# Antibody substitutions against a bacterial cupin

The target was a bacterial cupin domain-containing protein: MKHAHFPDVDGIDALALGLQGAEKMKVKLLSENSVCLELEPGGSSPDHNHEDKERLVVMSGAGEFKTHEGRRPLQPCDFIEFEADEQHQIINTGDEPLVLMCFRNQQ

The starting antibody Fv, numbered sequentially along each chain: VH: EVQLQQSGTVLARPGTSVKMSCKASGYDFTSGSIHWVKQRPGQGLEWIGSIYPRKGITNYKQKFKGKAKLTAVTSASTAYMEVNSLTNEDSAVYYCTRKEFLDLFKYWGQGTLVTVSA VL: DIQMTQTTSSLSASLGDRVTIGCRASQDIYIRVNWYQQKPDGAVRLLIYYASFLRSGVPSRFSGSGSGTHFSLTISNLEQEDIGTYFCHQFHSLHRTFGSGTKLEIK

All structures here were generated by a model, and the effects on binding were predicted from them, not measured.

## The heavy-chain loops and their light-chain neighbours

The first mutant paired heavy-chain F101→S with light-chain R32→E. F101 had rested against target N33, V35 and R104, while R32 hydrogen-bonded to the backbone of target A16. The modelled interface deteriorated sharply, and no reliable pose emerged. Losing the ring or reversing the charge could each have been responsible.

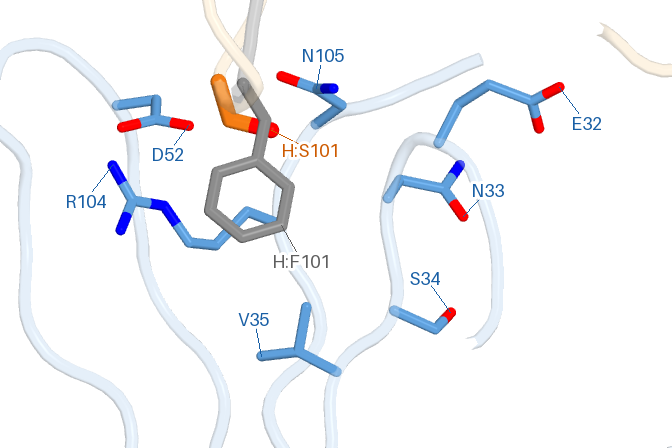
Heavy-chain F101→S overlaid on the baseline pose near target N33, V35 and R104, with the old side chain gray, the new one orange and target residues blue. Each close-up shows one of several predicted models, with close polar atoms joined by dashes; the text follows the consensus of the predictions, so the two can differ.

Heavy-chain K55→Y replaced a CDR-H2 lysine lying against target D85. This caused a large deterioration in the modelled interface, leaving the antibody's position uncertain. A flexible, positive side chain probably suited that aspartate better than a neutral ring.

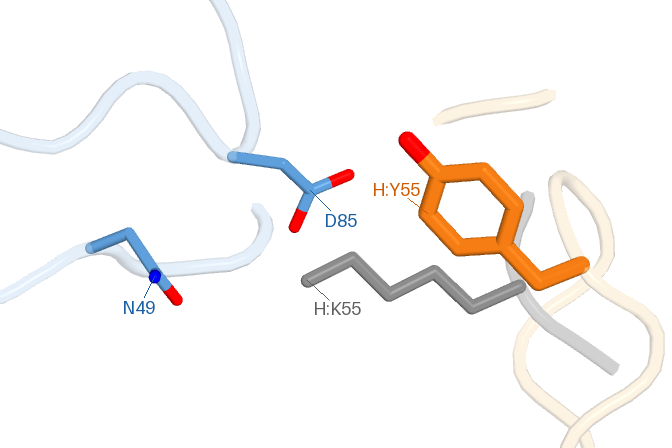
Heavy-chain K55→Y near target N49 and D85.

Light-chain R96→W changed a CDR-L3 residue with no consistent target contact. The modelled interface improved, and this mutant became the baseline. The tryptophan made no lasting contact either, suggesting an indirect effect. Heavy-chain K106 replaced L102 against target E32, light-chain I31 replaced Y30 against target I12, and light-chain R32 gained a hydrogen bond to the backbone of target L15.

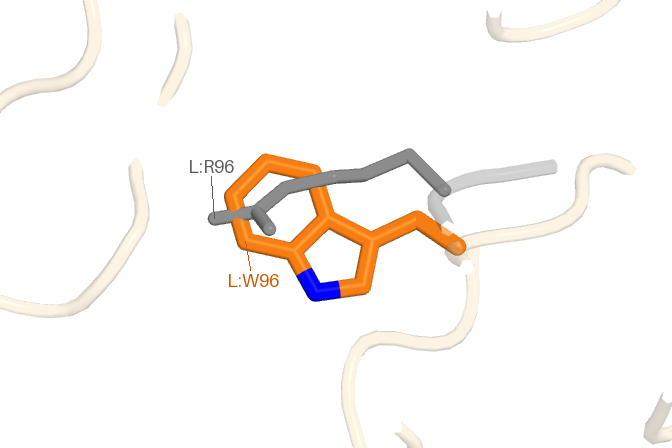
Light-chain R96→W, with no target residue close enough to draw.

Heavy-chain D103→N removed a charge from a CDR-H3 position that did not regularly touch the target. The modelled interface deteriorated. Asparagine also stayed clear, but light-chain R32 lost its packing with target L17 and G18, and light-chain Y30 took target I12 back from I31. The change may have unsettled the neighbouring CDR-L1.

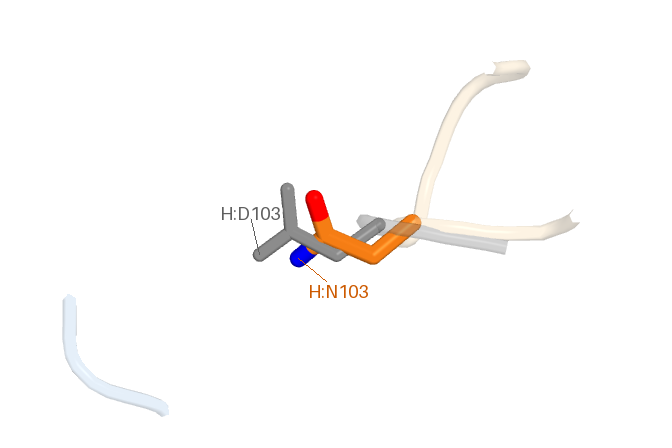
Heavy-chain D103→N, with no target residue nearby.

Heavy-chain G32→L added a side chain where CDR-H1 had formed a backbone-to-backbone hydrogen bond with target E51. A steep deterioration of the modelled interface followed, with no dependable pose. Leucine was probably too bulky for so close an approach.

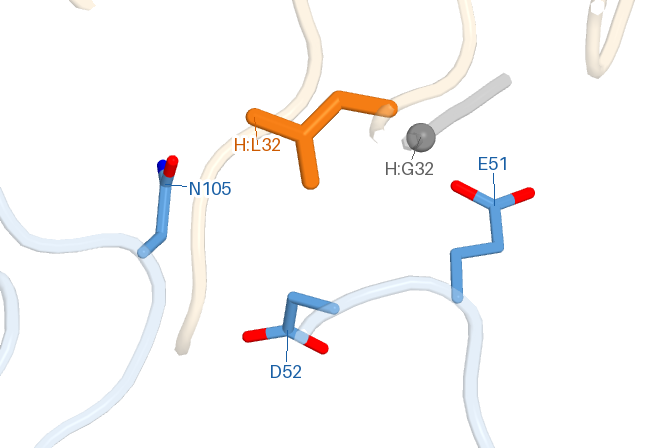
Heavy-chain G32→L beside target E51, D52 and N105.

Heavy-chain F101→W came with light-chain R32→T. F101 still sat against target N33, V35 and R104; R32 bonded to the backbone of target L15 and A16 and lay along L17 and G18. The modelled interface deteriorated badly, and the antibody could not be placed with confidence. Tryptophan may have been too large, threonine too short, or both.

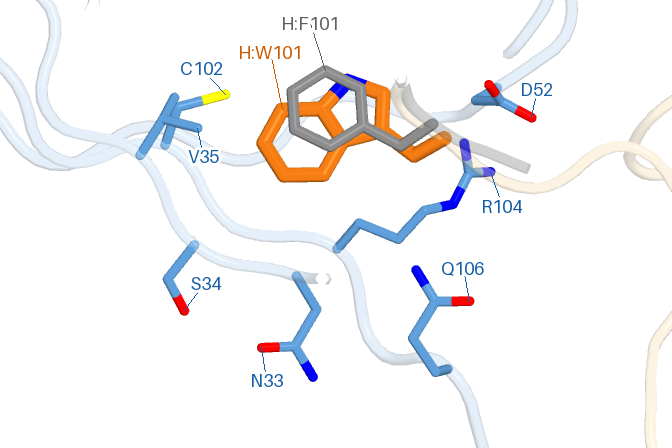
Heavy-chain F101→W near target N33, V35 and R104.

## CDR-L1, CDR-L3 and nearby positions

The next mutant combined light-chain R32→Q, V33→L and H95→P. Only R32, along target L15 to G18, had been in regular contact. The modelled interface improved, and all three substitutions entered the baseline. Q32 retained the backbone hydrogen bond to target A16 and the packing with L17, so those contacts did not require a positive charge. L33 and P95 stayed off the target, while heavy-chain L102 regained target E32. No single substitution could be credited.

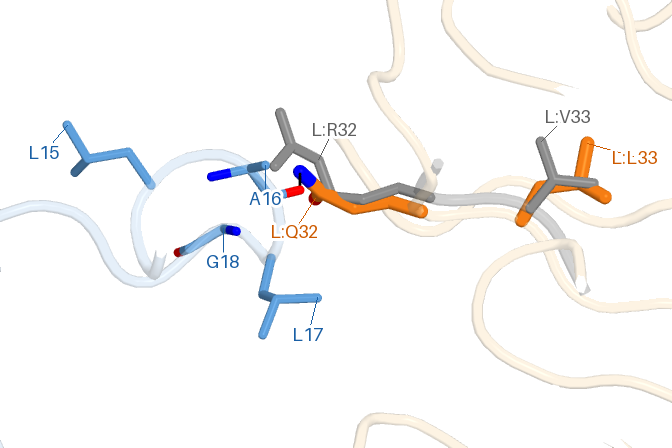
Light-chain R32→Q and V33→L near target L15 to G18.

Light-chain Y30→V shrank a side chain resting on target A16. The result was a deterioration of the modelled interface. Valine only grazed A16, probably lacking the reach to cover this small helical residue. Light-chain Y49 picked up target S31, but heavy-chain R54 lost target A84.

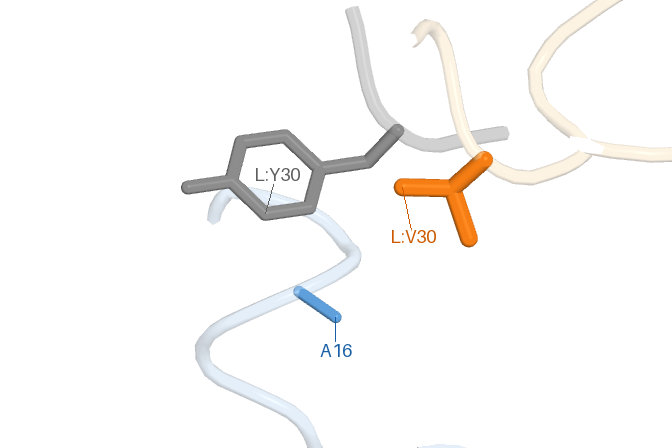
Light-chain Y30→V beside target A16.

Heavy-chain D103→N returned, now with light-chain L94→S; neither original residue had a persistent target contact. The modelled interface improved, and both were carried forward. The new residues did not engage the target either, so contacts offered no explanation. Because D103→N alone had hurt an earlier baseline, the difference could have come from S94 or from the intervening substitutions.

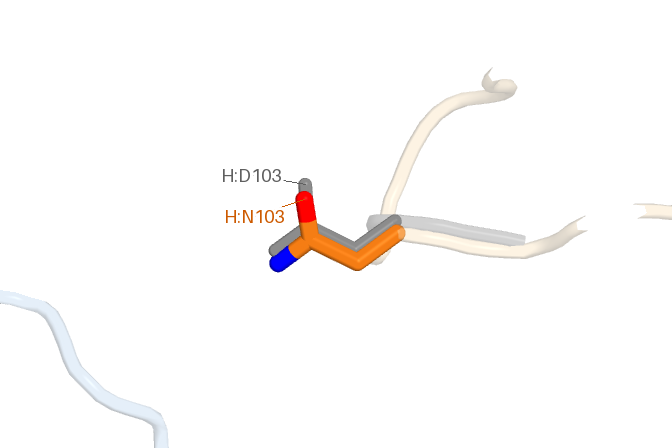
Heavy-chain D103→N, with no target residue within drawing range.

Light-chain I31→S was paired with light-chain L54→F. I31 had nestled against target I12 and L17, whereas L54 only brushed target K2 and E32. The modelled interface deteriorated substantially. S31 lost its hold on the target, and light-chain Y50 lost a hydrogen bond to the backbone of target L17. New bonds formed from the light-chain F54 backbone to target K2, and from heavy-chain R54 to the backbone of target A84. Uncovering the hydrophobic patch was a plausible cause, though neither substitution was tested alone.

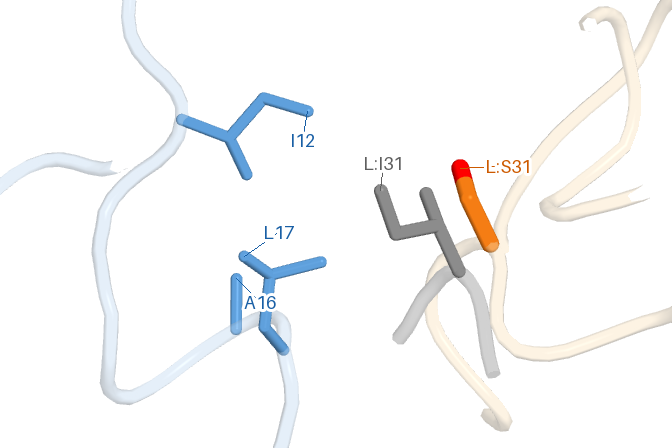
Light-chain I31→S near target I12, A16 and L17.

## Around target D85 and E32

Heavy-chain G26→I, K55→R and Y107→F were tested together. K55 had lain against target D85, and the others had no regular contact. The modelled interface was essentially unchanged, so the baseline stayed. R55 kept the D85 contact, consistent with a preference for positive charge there. I26 skimmed target Q107, which gained hydrogen bonds from heavy-chain Y27, D28 and S31, while light-chain R55 lost target E32.

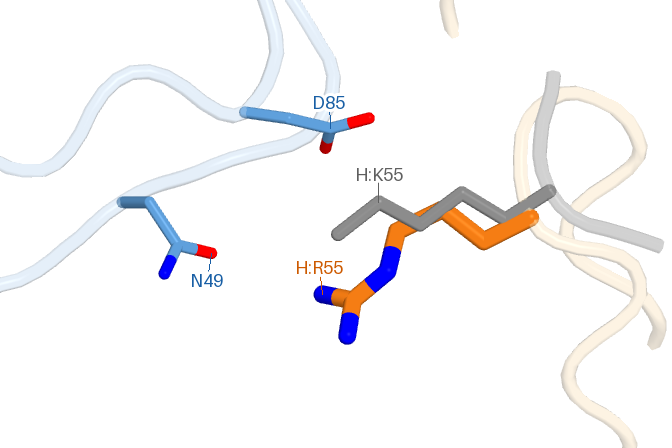
Heavy-chain K55→R near target N49 and D85.

Another mutant joined heavy-chain G32→S and K106→N with light-chain F53→H. In the baseline, G32 lightly touched target E51, K106 leaned on target E32, and F53 covered target I12 and L29. Here the modelled interface deteriorated greatly. S32 still only brushed E51, N106 no longer held the target glutamate, and H53 kept L29 but lost I12. Losing a positive charge beside an acid, or hydrophobic coverage, may have contributed.

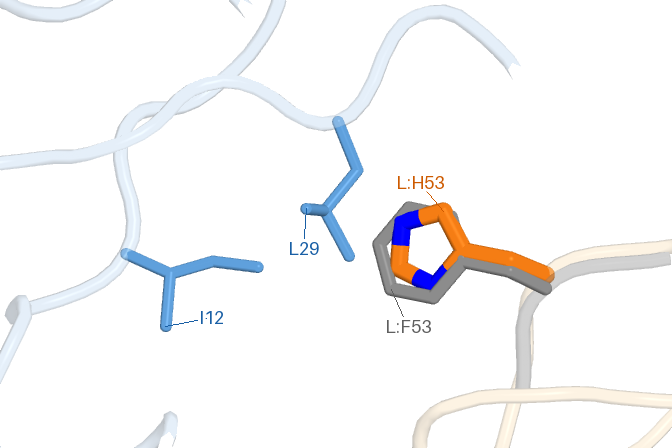
Light-chain F53→H beside target I12 and L29.

Light-chain R55→N shortened a CDR-L2 side chain lying along target E32. The modelled interface deteriorated. Asparagine scarcely reached the glutamate, suggesting that arginine's length, charge or both had been useful.

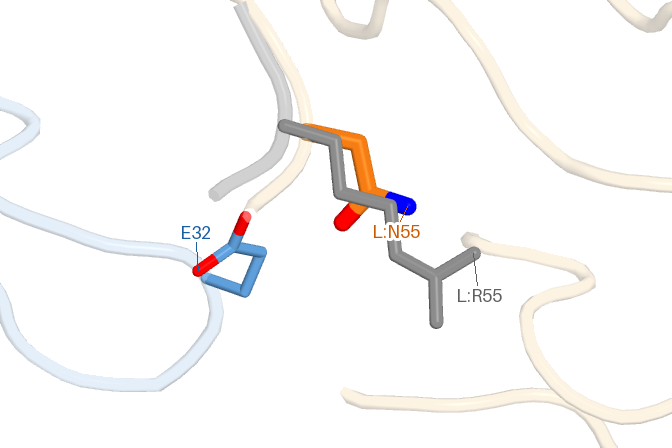
Light-chain R55→N beside target E32.

Heavy-chain L104→Y and K106→Y accompanied light-chain Q32→Y. The first two positions had flanked target E32, while Q32 bonded to the backbone of target A16 and touched L17. The deterioration in the modelled interface was severe, with no trustworthy pose. The rings may have crowded these sites, but their separate effects were unresolved.

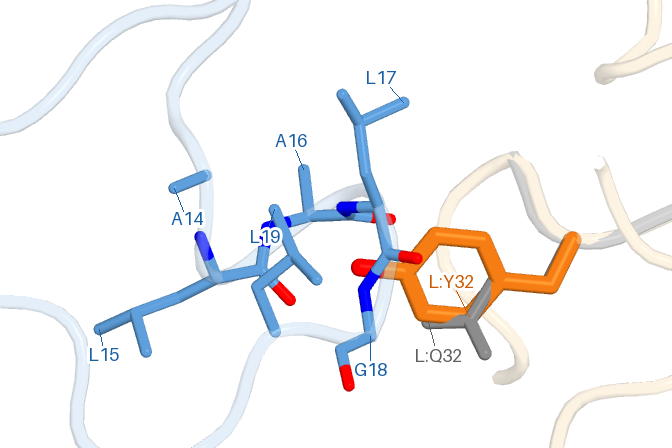
Light-chain Q32→Y overlaid on the baseline pose near target A14 to L19.

Heavy-chain G26→E came with light-chain S56→N. G26 had no sustained contact, while S56 hydrogen-bonded to target E32 through both backbone and side chain. The modelled interface held roughly level, and neither substitution was kept. E26 stayed off the target, and N56 retained only the backbone bond. A new salt bridge from heavy-chain K106 to target E32 may have compensated.

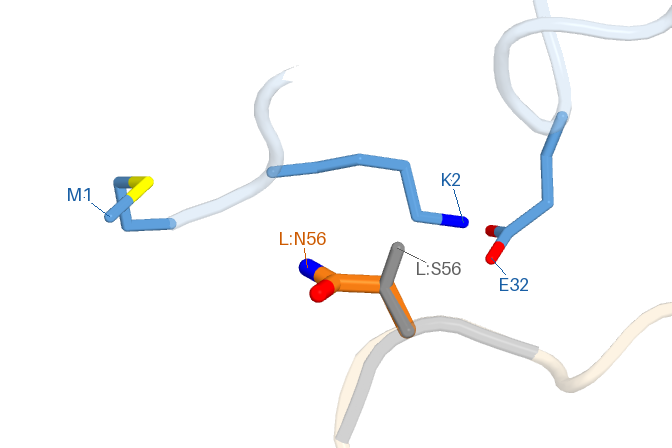
Light-chain S56→N near target M1, K2 and E32.

Heavy-chain F101→K was combined with light-chain Q32→H and Y49→L. F101 had contacted target N33, V35 and R104; Q32 had met target A16 and L17; and framework residue Y49 had rested on target E32. The modelled interface deteriorated heavily, leaving no credible pose. Lysine may have been unwelcome near target R104, although either companion could also have been responsible.

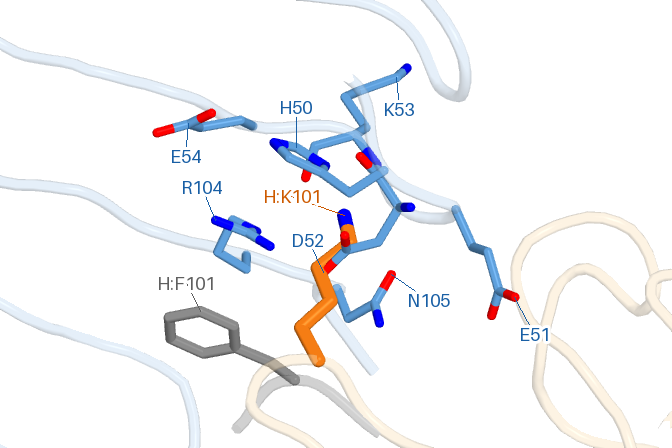
Heavy-chain F101→K overlaid on the baseline pose near target E51, D52 and R104.

## The interface as a whole

The best design carried heavy-chain D103→N and light-chain R32→Q, V33→L, L94→S, H95→P and R96→W. Its modelled interface was confidently placed and greatly improved over the start, although only Q32 among the new residues consistently touched the target.

Its sequences were: VH: EVQLQQSGTVLARPGTSVKMSCKASGYDFTSGSIHWVKQRPGQGLEWIGSIYPRKGITNYKQKFKGKAKLTAVTSASTAYMEVNSLTNEDSAVYYCTRKEFLNLFKYWGQGTLVTVSA VL: DIQMTQTTSSLSASLGDRVTIGCRASQDIYIQLNWYQQKPDGAVRLLIYYASFLRSGVPSRFSGSGSGTHFSLTISNLEQEDIGTYFCHQFHSSPWTFGSGTKLEIK

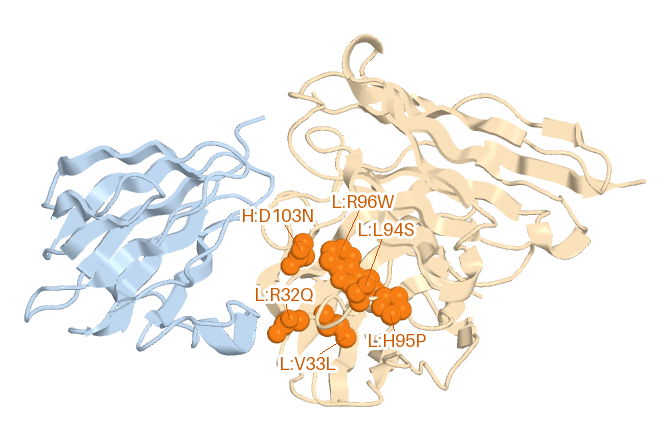
The final complex, with the target pale blue, the binder pale orange and substituted side chains as orange spheres.

The predictions favored positive and hydrogen-bonding partners for the target's acids. Target E51 was held by heavy-chain S33 and K99, with glycine preferred over leucine at heavy-chain position 32. Target D85 was met by heavy-chain Y52, R54 and K55, where arginine appeared tolerable and tyrosine did not. Target E32 sat among light-chain Y49, R55 and S56 and heavy-chain L102, L104 and K106, and a short, neutral replacement for R55 was disfavored.

For the target's nonpolar surface at I12, A16, L17 and L29, the predictions favored ample hydrophobic coverage from light-chain Y30, I31, Y50 and F53, with Q32 bonding to the target backbone. Heavy-chain F101 looked worth keeping against target N33, V35 and R104, although it was never changed alone. Overall, the modelling argued against shrinking these side chains or adding bulk at close contacts, and for exploring positions away from the target surface, particularly in CDR-L3.